# Substitutions in a minibinder against a deazaflavin-dependent nitroreductase

The target was a deazaflavin-dependent nitroreductase family protein from Mycobacteriaceae.

Target sequence: MAYLKPGWFTRAVFNKIAIATGVSNTEKLTVTRRRSKQRQEVPVITVDVAGAKYLVSTRGESEWVKNVRADPNVTIGPTAYVAREIPEQDRQPILAAYRHKAGRAVDGYFKQLPREADHPVFVVTPKG

Starting binder: SKMEFYRAIIAAVIRLLEGALKEPGYPKEEVRYLKELGEKMLREGFTEEEFRKFMKDASAFFAN

A model of the two together, with the target as the first chain:
Amino acid sequence: MAYLKPGWFTRAVFNKIAIATGVSNTEKLTVTRRRSKQRQEVPVITVDVAGAKYLVSTRGESEWVKNVRADPNVTIGPTAYVAREIPEQDRQPILAAYRHKAGRAVDGYFKQLPREADHPVFVVTPKG
Amino acid sequence: SKMEFYRAIIAAVIRLLEGALKEPGYPKEEVRYLKELGEKMLREGFTEEEFRKFMKDASAFFAN
Repeated sequence: MAYLKPGWFTRAVFNKIAIATGVSNTEKLTVTRRRSKQRQEVPVITVDVAGAKYLVSTRGESEWVKNVRADPNVTIGPTAYVAREIPEQDRQPILAAYRHKAGRAVDGYFKQLPREADHPVFVVTPKG
Repeated sequence: SKMEFYRAIIAAVIRLLEGALKEPGYPKEEVRYLKELGEKMLREGFTEEEFRKFMKDASAFFAN
């Protein structure tokens, strides 16, 4: 599984700026690290398709993807969810909706990782 | 003022996009496009809606 590793510092600085403005379309995803059991917090852009909410990885098999696979209990903002991974063959409409929402910025990631297999997708269902 | 705050934020994000052009793992063509758009916005003016879209587009590079 391919993975496009981003620079840590630039992401951290941008995330602080995005919080200060309150105008980013990202939400805070909290997952459980599979080895340490500590929390991992990641900014994500979620997408809604046909009344369901989805997580999409643009960068491939990242740490948060591996952690969700190990423990599907996640939090997005204030709300707890259970995640279920969408098989590759069912990803296309969700990836299309994601690219529409996230905009031109992500087109380069899909050019570098053109296979749907390289973009894990999870549907998330509220707990309780 | 709110517009001066937005201008400062655009300038800061431009610098982050410049940094992203030097790092692997970012789509260079799209990063350059957004950086140039931010520079144009500072030169020619922008609306609050354009600021919001600029920030949303930038966040897609740095999310997940």

Every structure and binding outcome here was computed, and none was measured.

## 1. A60M and A63M

Swapping in A60M and A63M left a weaker predicted binder. Binder A60, on helix 3, had grazed target I45, A102, A105, V106 and Y109, while A63, in the tail, lay against target V44 and I45. Two methionines may have crowded this region, but the candidate could not be placed reliably on the target. The starting binder remained the parent sequence.

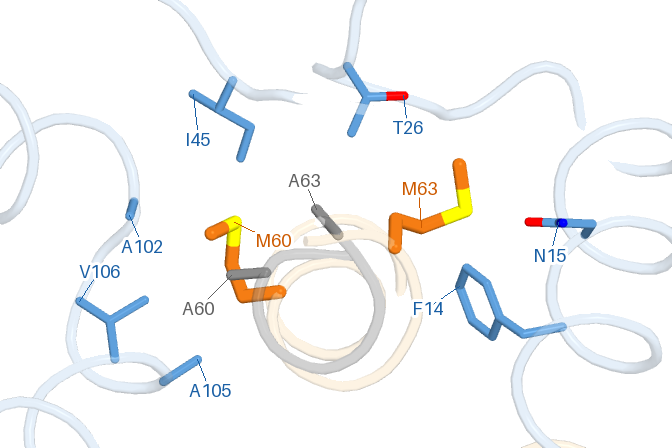
A60M and A63M near target I45 and A102, with old side chains in gray, new ones in orange and target residues in blue. In every panel, a dashed line is a polar contact in that particular model; the text follows the consensus of the predictions, so the two can differ.

## 2. K56T and F62E

K56T and F62E, both in helix 3, had a roughly neutral influence on predicted binding and were not kept. Binder position 56 traded packing on target N25 for a hydrogen bond to the target V23 backbone. Binder F62 had touched target T10, R11 and F14, whereas glutamate reached only F14. Either the ring contributed little or other changes offset its loss.

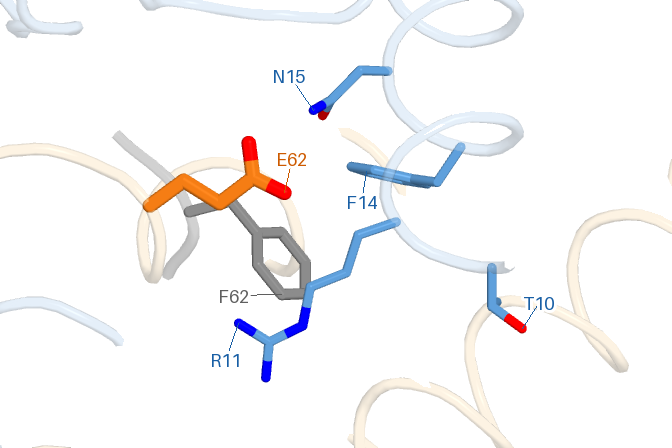
F62E beside target T10, R11 and F14.

## 3. F62L and A63R

Owing to F62L and A63R, the modelled complex weakened greatly. The pair removed the binder's ring beside target F14 and put a long, charged side chain where alanine had met target V44 and I45. Arginine seemed a poor match for those hydrophobic residues, but without a trustworthy pose or separate variants, the cause stayed open.

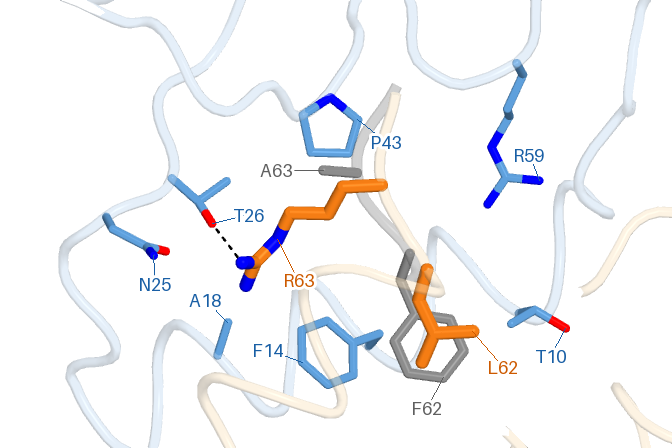
F62L and A63R with target F14, P43 and R59.

## 4. F61Y and N64L

The F61Y and N64L candidate was predicted to bind worse and was dropped. Binder F61 had rested on target A105, while N64 hydrogen-bonded to target T58 and the V56 backbone. Tyrosine added a hydroxyl to accommodate, and leucine had no side-chain amide to offer. Either could have hurt, and the model was too uncertain to show new contacts.

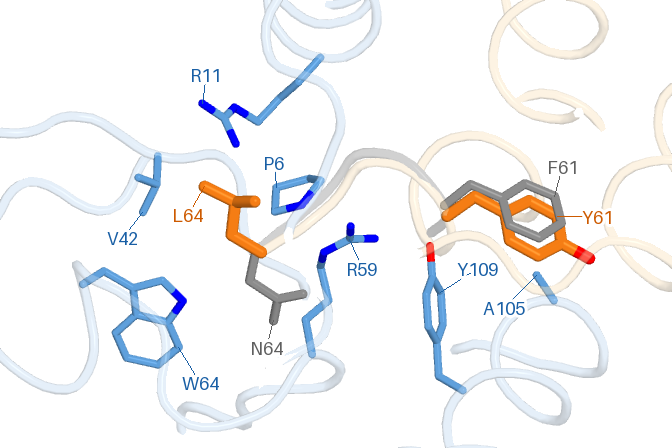
F61Y and N64L among target R59, W64, A105 and Y109.

## 5. A63V

With A63V in place, the target was predicted to be engaged about as well as by the parent sequence. Valine kept the packing on target V44 and I45, reached P43 and made a backbone hydrogen bond to target R59. Binder F62 and N64 lost hydrogen bonds, however, perhaps cancelling the gain. Alanine stayed.

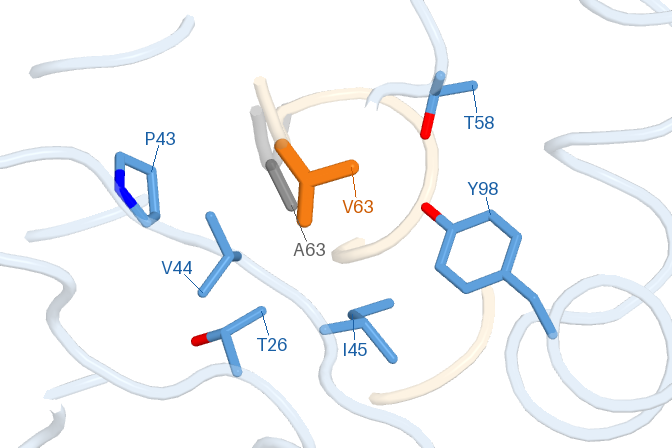
A63V against target P43, V44 and I45.

## 6. Y33E and F62E

Under Y33E and F62E, predicted affinity hardly moved, and neither was carried forward. On binder helix 2, position 33 exchanged packing on target R104 for a salt bridge with it, while E62 touched target F14 and P43. An exposed salt bridge often gains little because water already satisfies both charges, which may have applied here.

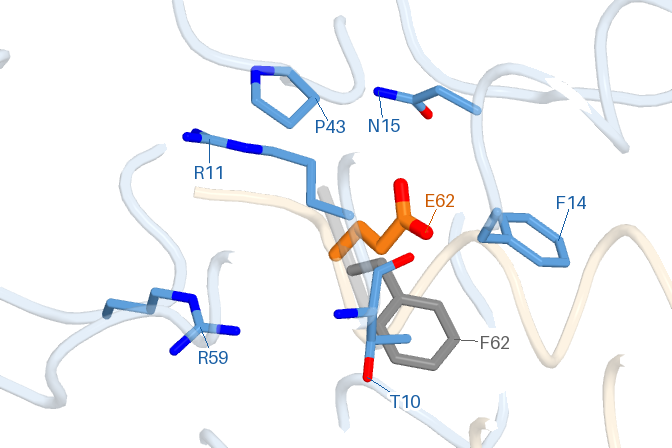
F62E near target R11, F14 and P43.

## 7. L34F

Swapping in L34F gave a stronger predicted binder, which became the parent sequence. The leucine on helix 2 had made no consistent contact with the target, whereas phenylalanine reached target A105. The larger ring probably covered the nonpolar surface around that small side chain, and the gain came despite lost hydrogen bonds from binder S59 and F62.

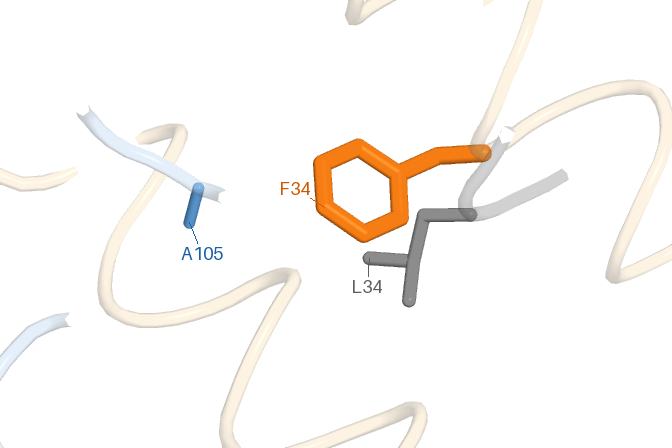
L34F next to target A105.

## 8. A20L and A63L

A20L and A63L together neither favored nor disfavored predicted binding appreciably. Binder position 20, previously without a steady contact, reached target T10, and L63 added packing on target P43 and I45. Meanwhile, binder A58 left target F14, and binder N64 lost its backbone pairing with target P43. This looked like an even trade, and the parent sequence stood.

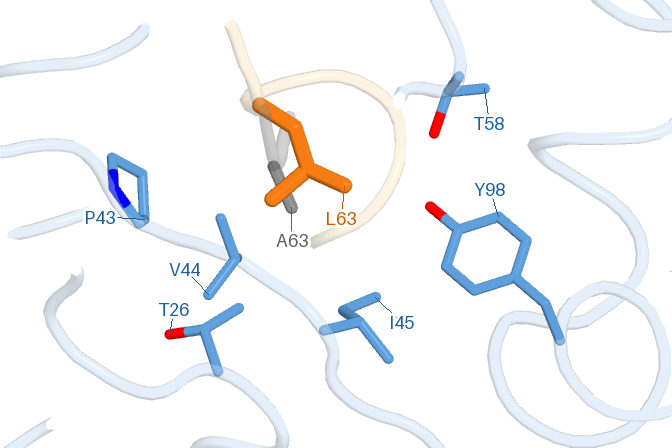
A63L beside target P43, V44 and I45.

## 9. I9A and A60L

Owing to I9A and A60L, the modelled complex strengthened, and both were carried forward. Binder L60 extended beyond target A102 to N25, I45 and A105. On helix 1, A9 only brushed target I17 and T21, where isoleucine had packed, but binder A12 and V13 now met I17. The gain could have come from leucine's reach or from helix 1 settling differently.

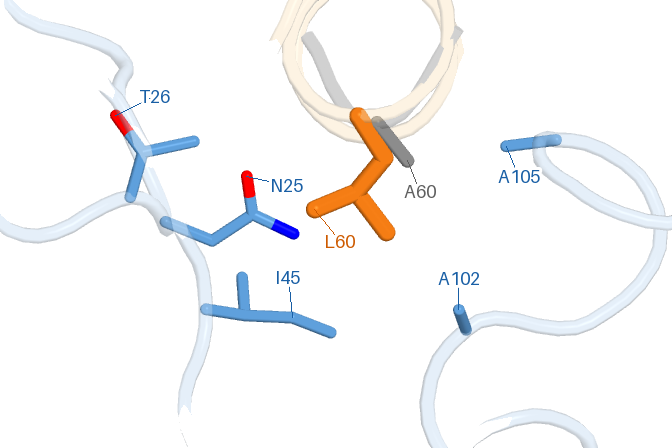
A60L among target N25, I45, A102 and A105.

## 10. E30D and L60A

The E30D and L60A candidate was a keeper, with better predicted binding. Binder position 30 gave up a salt bridge with target R104, and the shorter aspartate hydrogen-bonded to the target G108 backbone. Position 60 fell back to touching only target A102. Binder G25 gained a backbone hydrogen bond to target Q112, while binder Y26 and D57 settled against target Y109 and A105, respectively.

The shorter side chains may have let the binder sit closer to this target helix, though their effects were not separated. Leucine's extra packing was evidently dispensable in this new parent sequence.

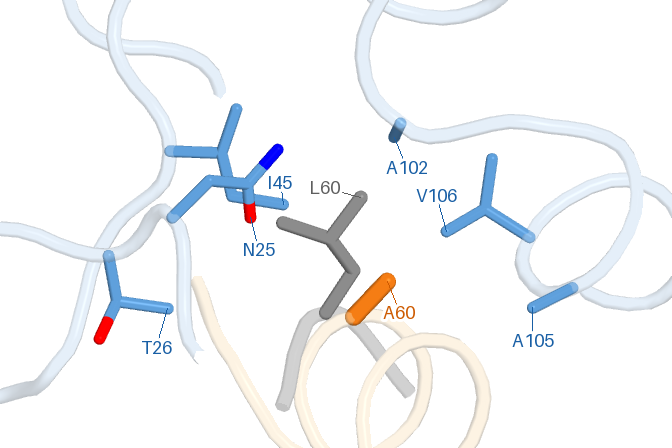
L60A with target N25, I45, A102 and A105.

## 11. N64D

With N64D in place, the target was predicted to be engaged less well than by the parent sequence. The binder's terminal asparagine had hydrogen-bonded to the backbones of target I45 and V56 and lain against V44 and Y98. Aspartate instead formed salt bridges with target R11 and R59. These apparently did not compensate for losing an amide, which can donate hydrogen bonds as well as accept them.

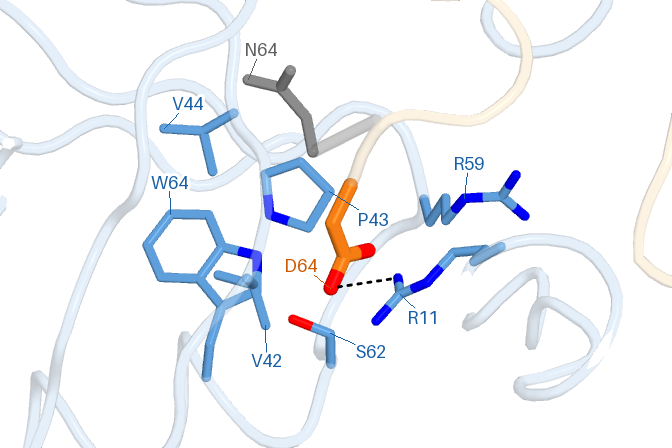
N64D among target R11, P43, R59 and W64.

## 12. G25D and Y26S

Under G25D and Y26S, predicted affinity fell sharply. Binder D25 kept the backbone hydrogen bond to target Q112 and touched L4, but serine lost the tyrosine's packing on target R59 and Y109. The missing ring was a plausible cause, although replacing glycine may also have strained the binder loop.

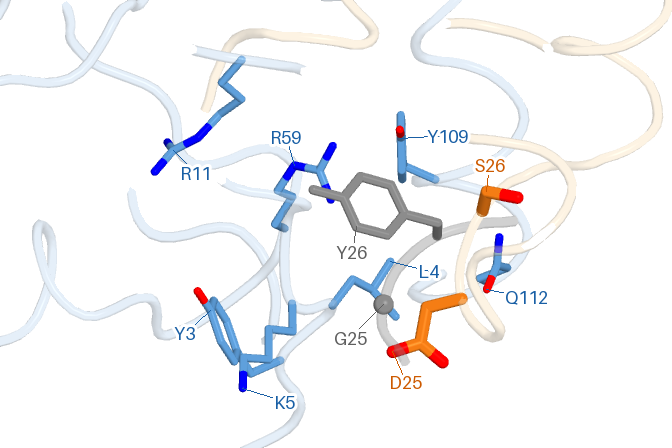
G25D and Y26S near target L4, R59, Y109 and Q112.

## 13. F5L and Y26W

Swapping in F5L and Y26W left a much weaker predicted binder. Binder L5 still met target T21, as phenylalanine had, but W26 lay against target P6 and T10 instead of R59 and Y109. Binder G25 also lost its hydrogen bond to target Q112. The larger ring seemed not to fit the tyrosine's site, though F5L may have contributed.

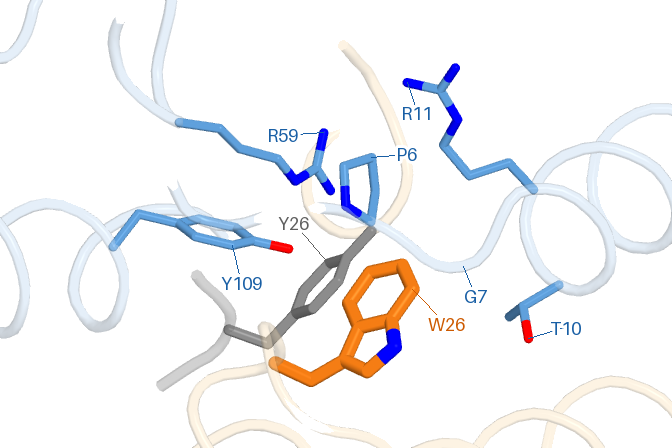
Y26W with target P6, T10, R59 and Y109.

## 14. E23S and A63L

E23S and A63L together strongly disfavored predicted binding. Binder position 23 had no persistent target contact before or after, and L63 again added packing on target P43 and I45. Yet binder G25, Y26 and D30 lost their respective contacts with target Q112, Y109 and G108. A63L had been tolerated in candidate 8, and the contacts at the substituted positions did not explain so large a drop.

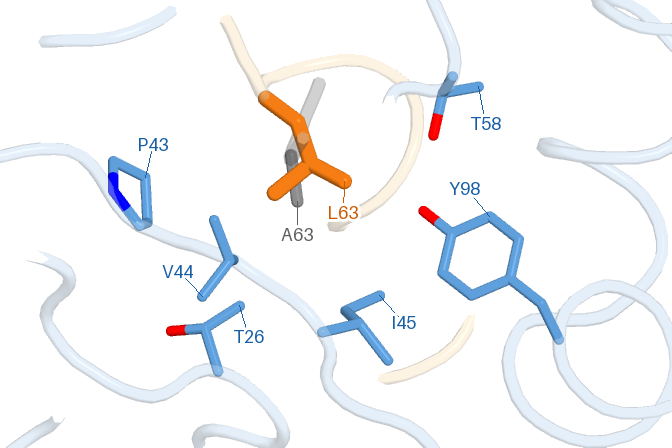
A63L near target P43, I45 and Y98.

## 15. F51S

Owing to F51S, the modelled complex weakened. The phenylalanine on binder helix 3 had rested on target T21, and serine made no lasting contact in its place. Binder M55 also came away from target F14. Removing the ring probably cost hydrophobic packing directly and may have loosened the binder's own helices.

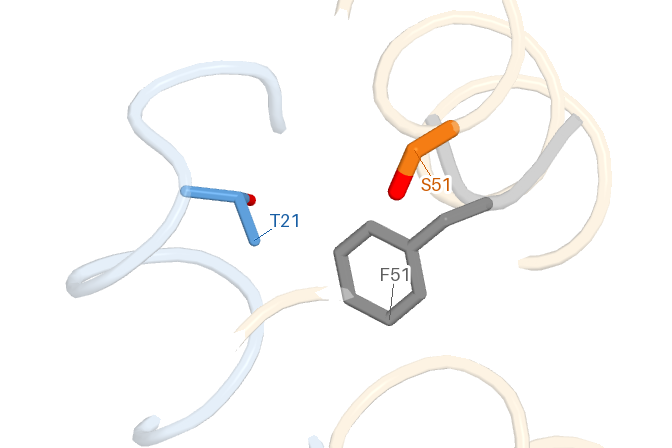
F51S beside target T21.

## 16. D57M and A63S

The D57M and A63S candidate was predicted to bind worse and was set aside. Binder M57 only skimmed target A105, where aspartate had packed. Binder S63 kept its backbone hydrogen bond to target R59, but neighboring F62 lost its own. A poorly fitting methionine or a hydroxyl near hydrophobic strand residues could each have been responsible.

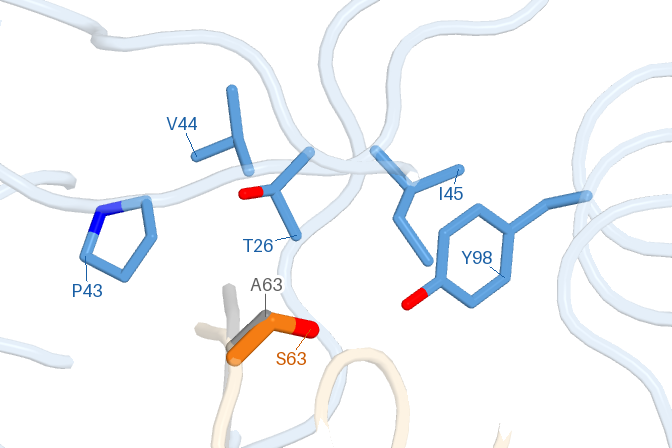
A63S beside target P43, V44 and I45.

## 17. A60M and A63W

With A60M and A63W in place, predicted engagement was far poorer than with the parent sequence. Binder M60 reached target I45 and V106 as well as A102. Binder W63 lay on target T26 and P43 but lost the backbone hydrogen bond to R59, and binder Y26 and D30 lost contacts with target Y109 and G108. The combined bulk may have shifted the binder on the target.

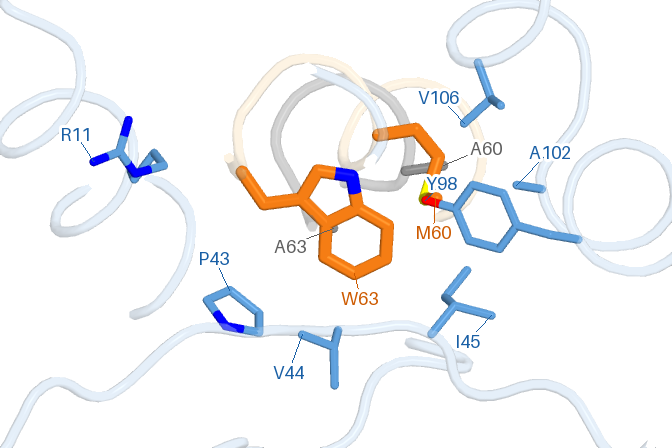
A60M and A63W among target P43, I45, A102 and V106.

## The final design and what the target wants

The best design was candidate 10, which differed from the start by I9A, E30D and L34F. It was predicted to bind far better than the starting binder, with a confidently modelled interface.

Final binder: SKMEFYRAAIAAVIRLLEGALKEPGYPKEDVRYFKELGEKMLREGFTEEEFRKFMKDASAFFAN

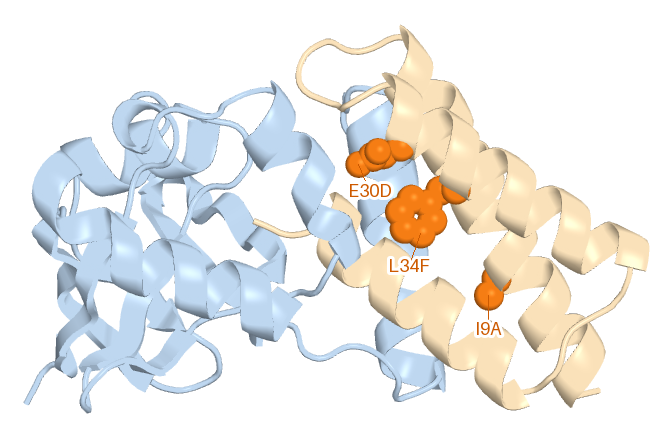
The final complex, with the target in pale blue, the binder in pale orange and the side chains from I9A, E30D and L34F as orange spheres.

The predictions favored a close fit along the target helix from A102 to Q112. Binder F34 against target A105 was the only gain isolated by a single substitution. Binder G25, Y26, P27 and D30 also lined this helix, and every candidate made from the final sequence lost the packing between position 26 and target Y109 and fared worse. Glycine and tyrosine therefore looked worth preserving, along with the short aspartate.

Target F14, T21 and V23 were covered largely by hydrophobic side chains, including binder F5, V13, L16, F51 and M55, and serine at 51 was disfavored. At the binder's C-terminus, the models favored backbone hydrogen bonds from positions 61 to 63 to target R59, followed by a neutral amide at 64 rather than an acid.

Alanine sufficed at binder positions 60 and 63. Leucine at 60 appeared in an improved candidate, and valine or leucine at 63 could be tolerated, but methionine at either site, or arginine, tryptophan or serine at 63, appeared only in pairs predicted to bind worse. Overall, the predictions favored keeping the binder's loop and tail seated together over adding bulk or salt bridges at any one position.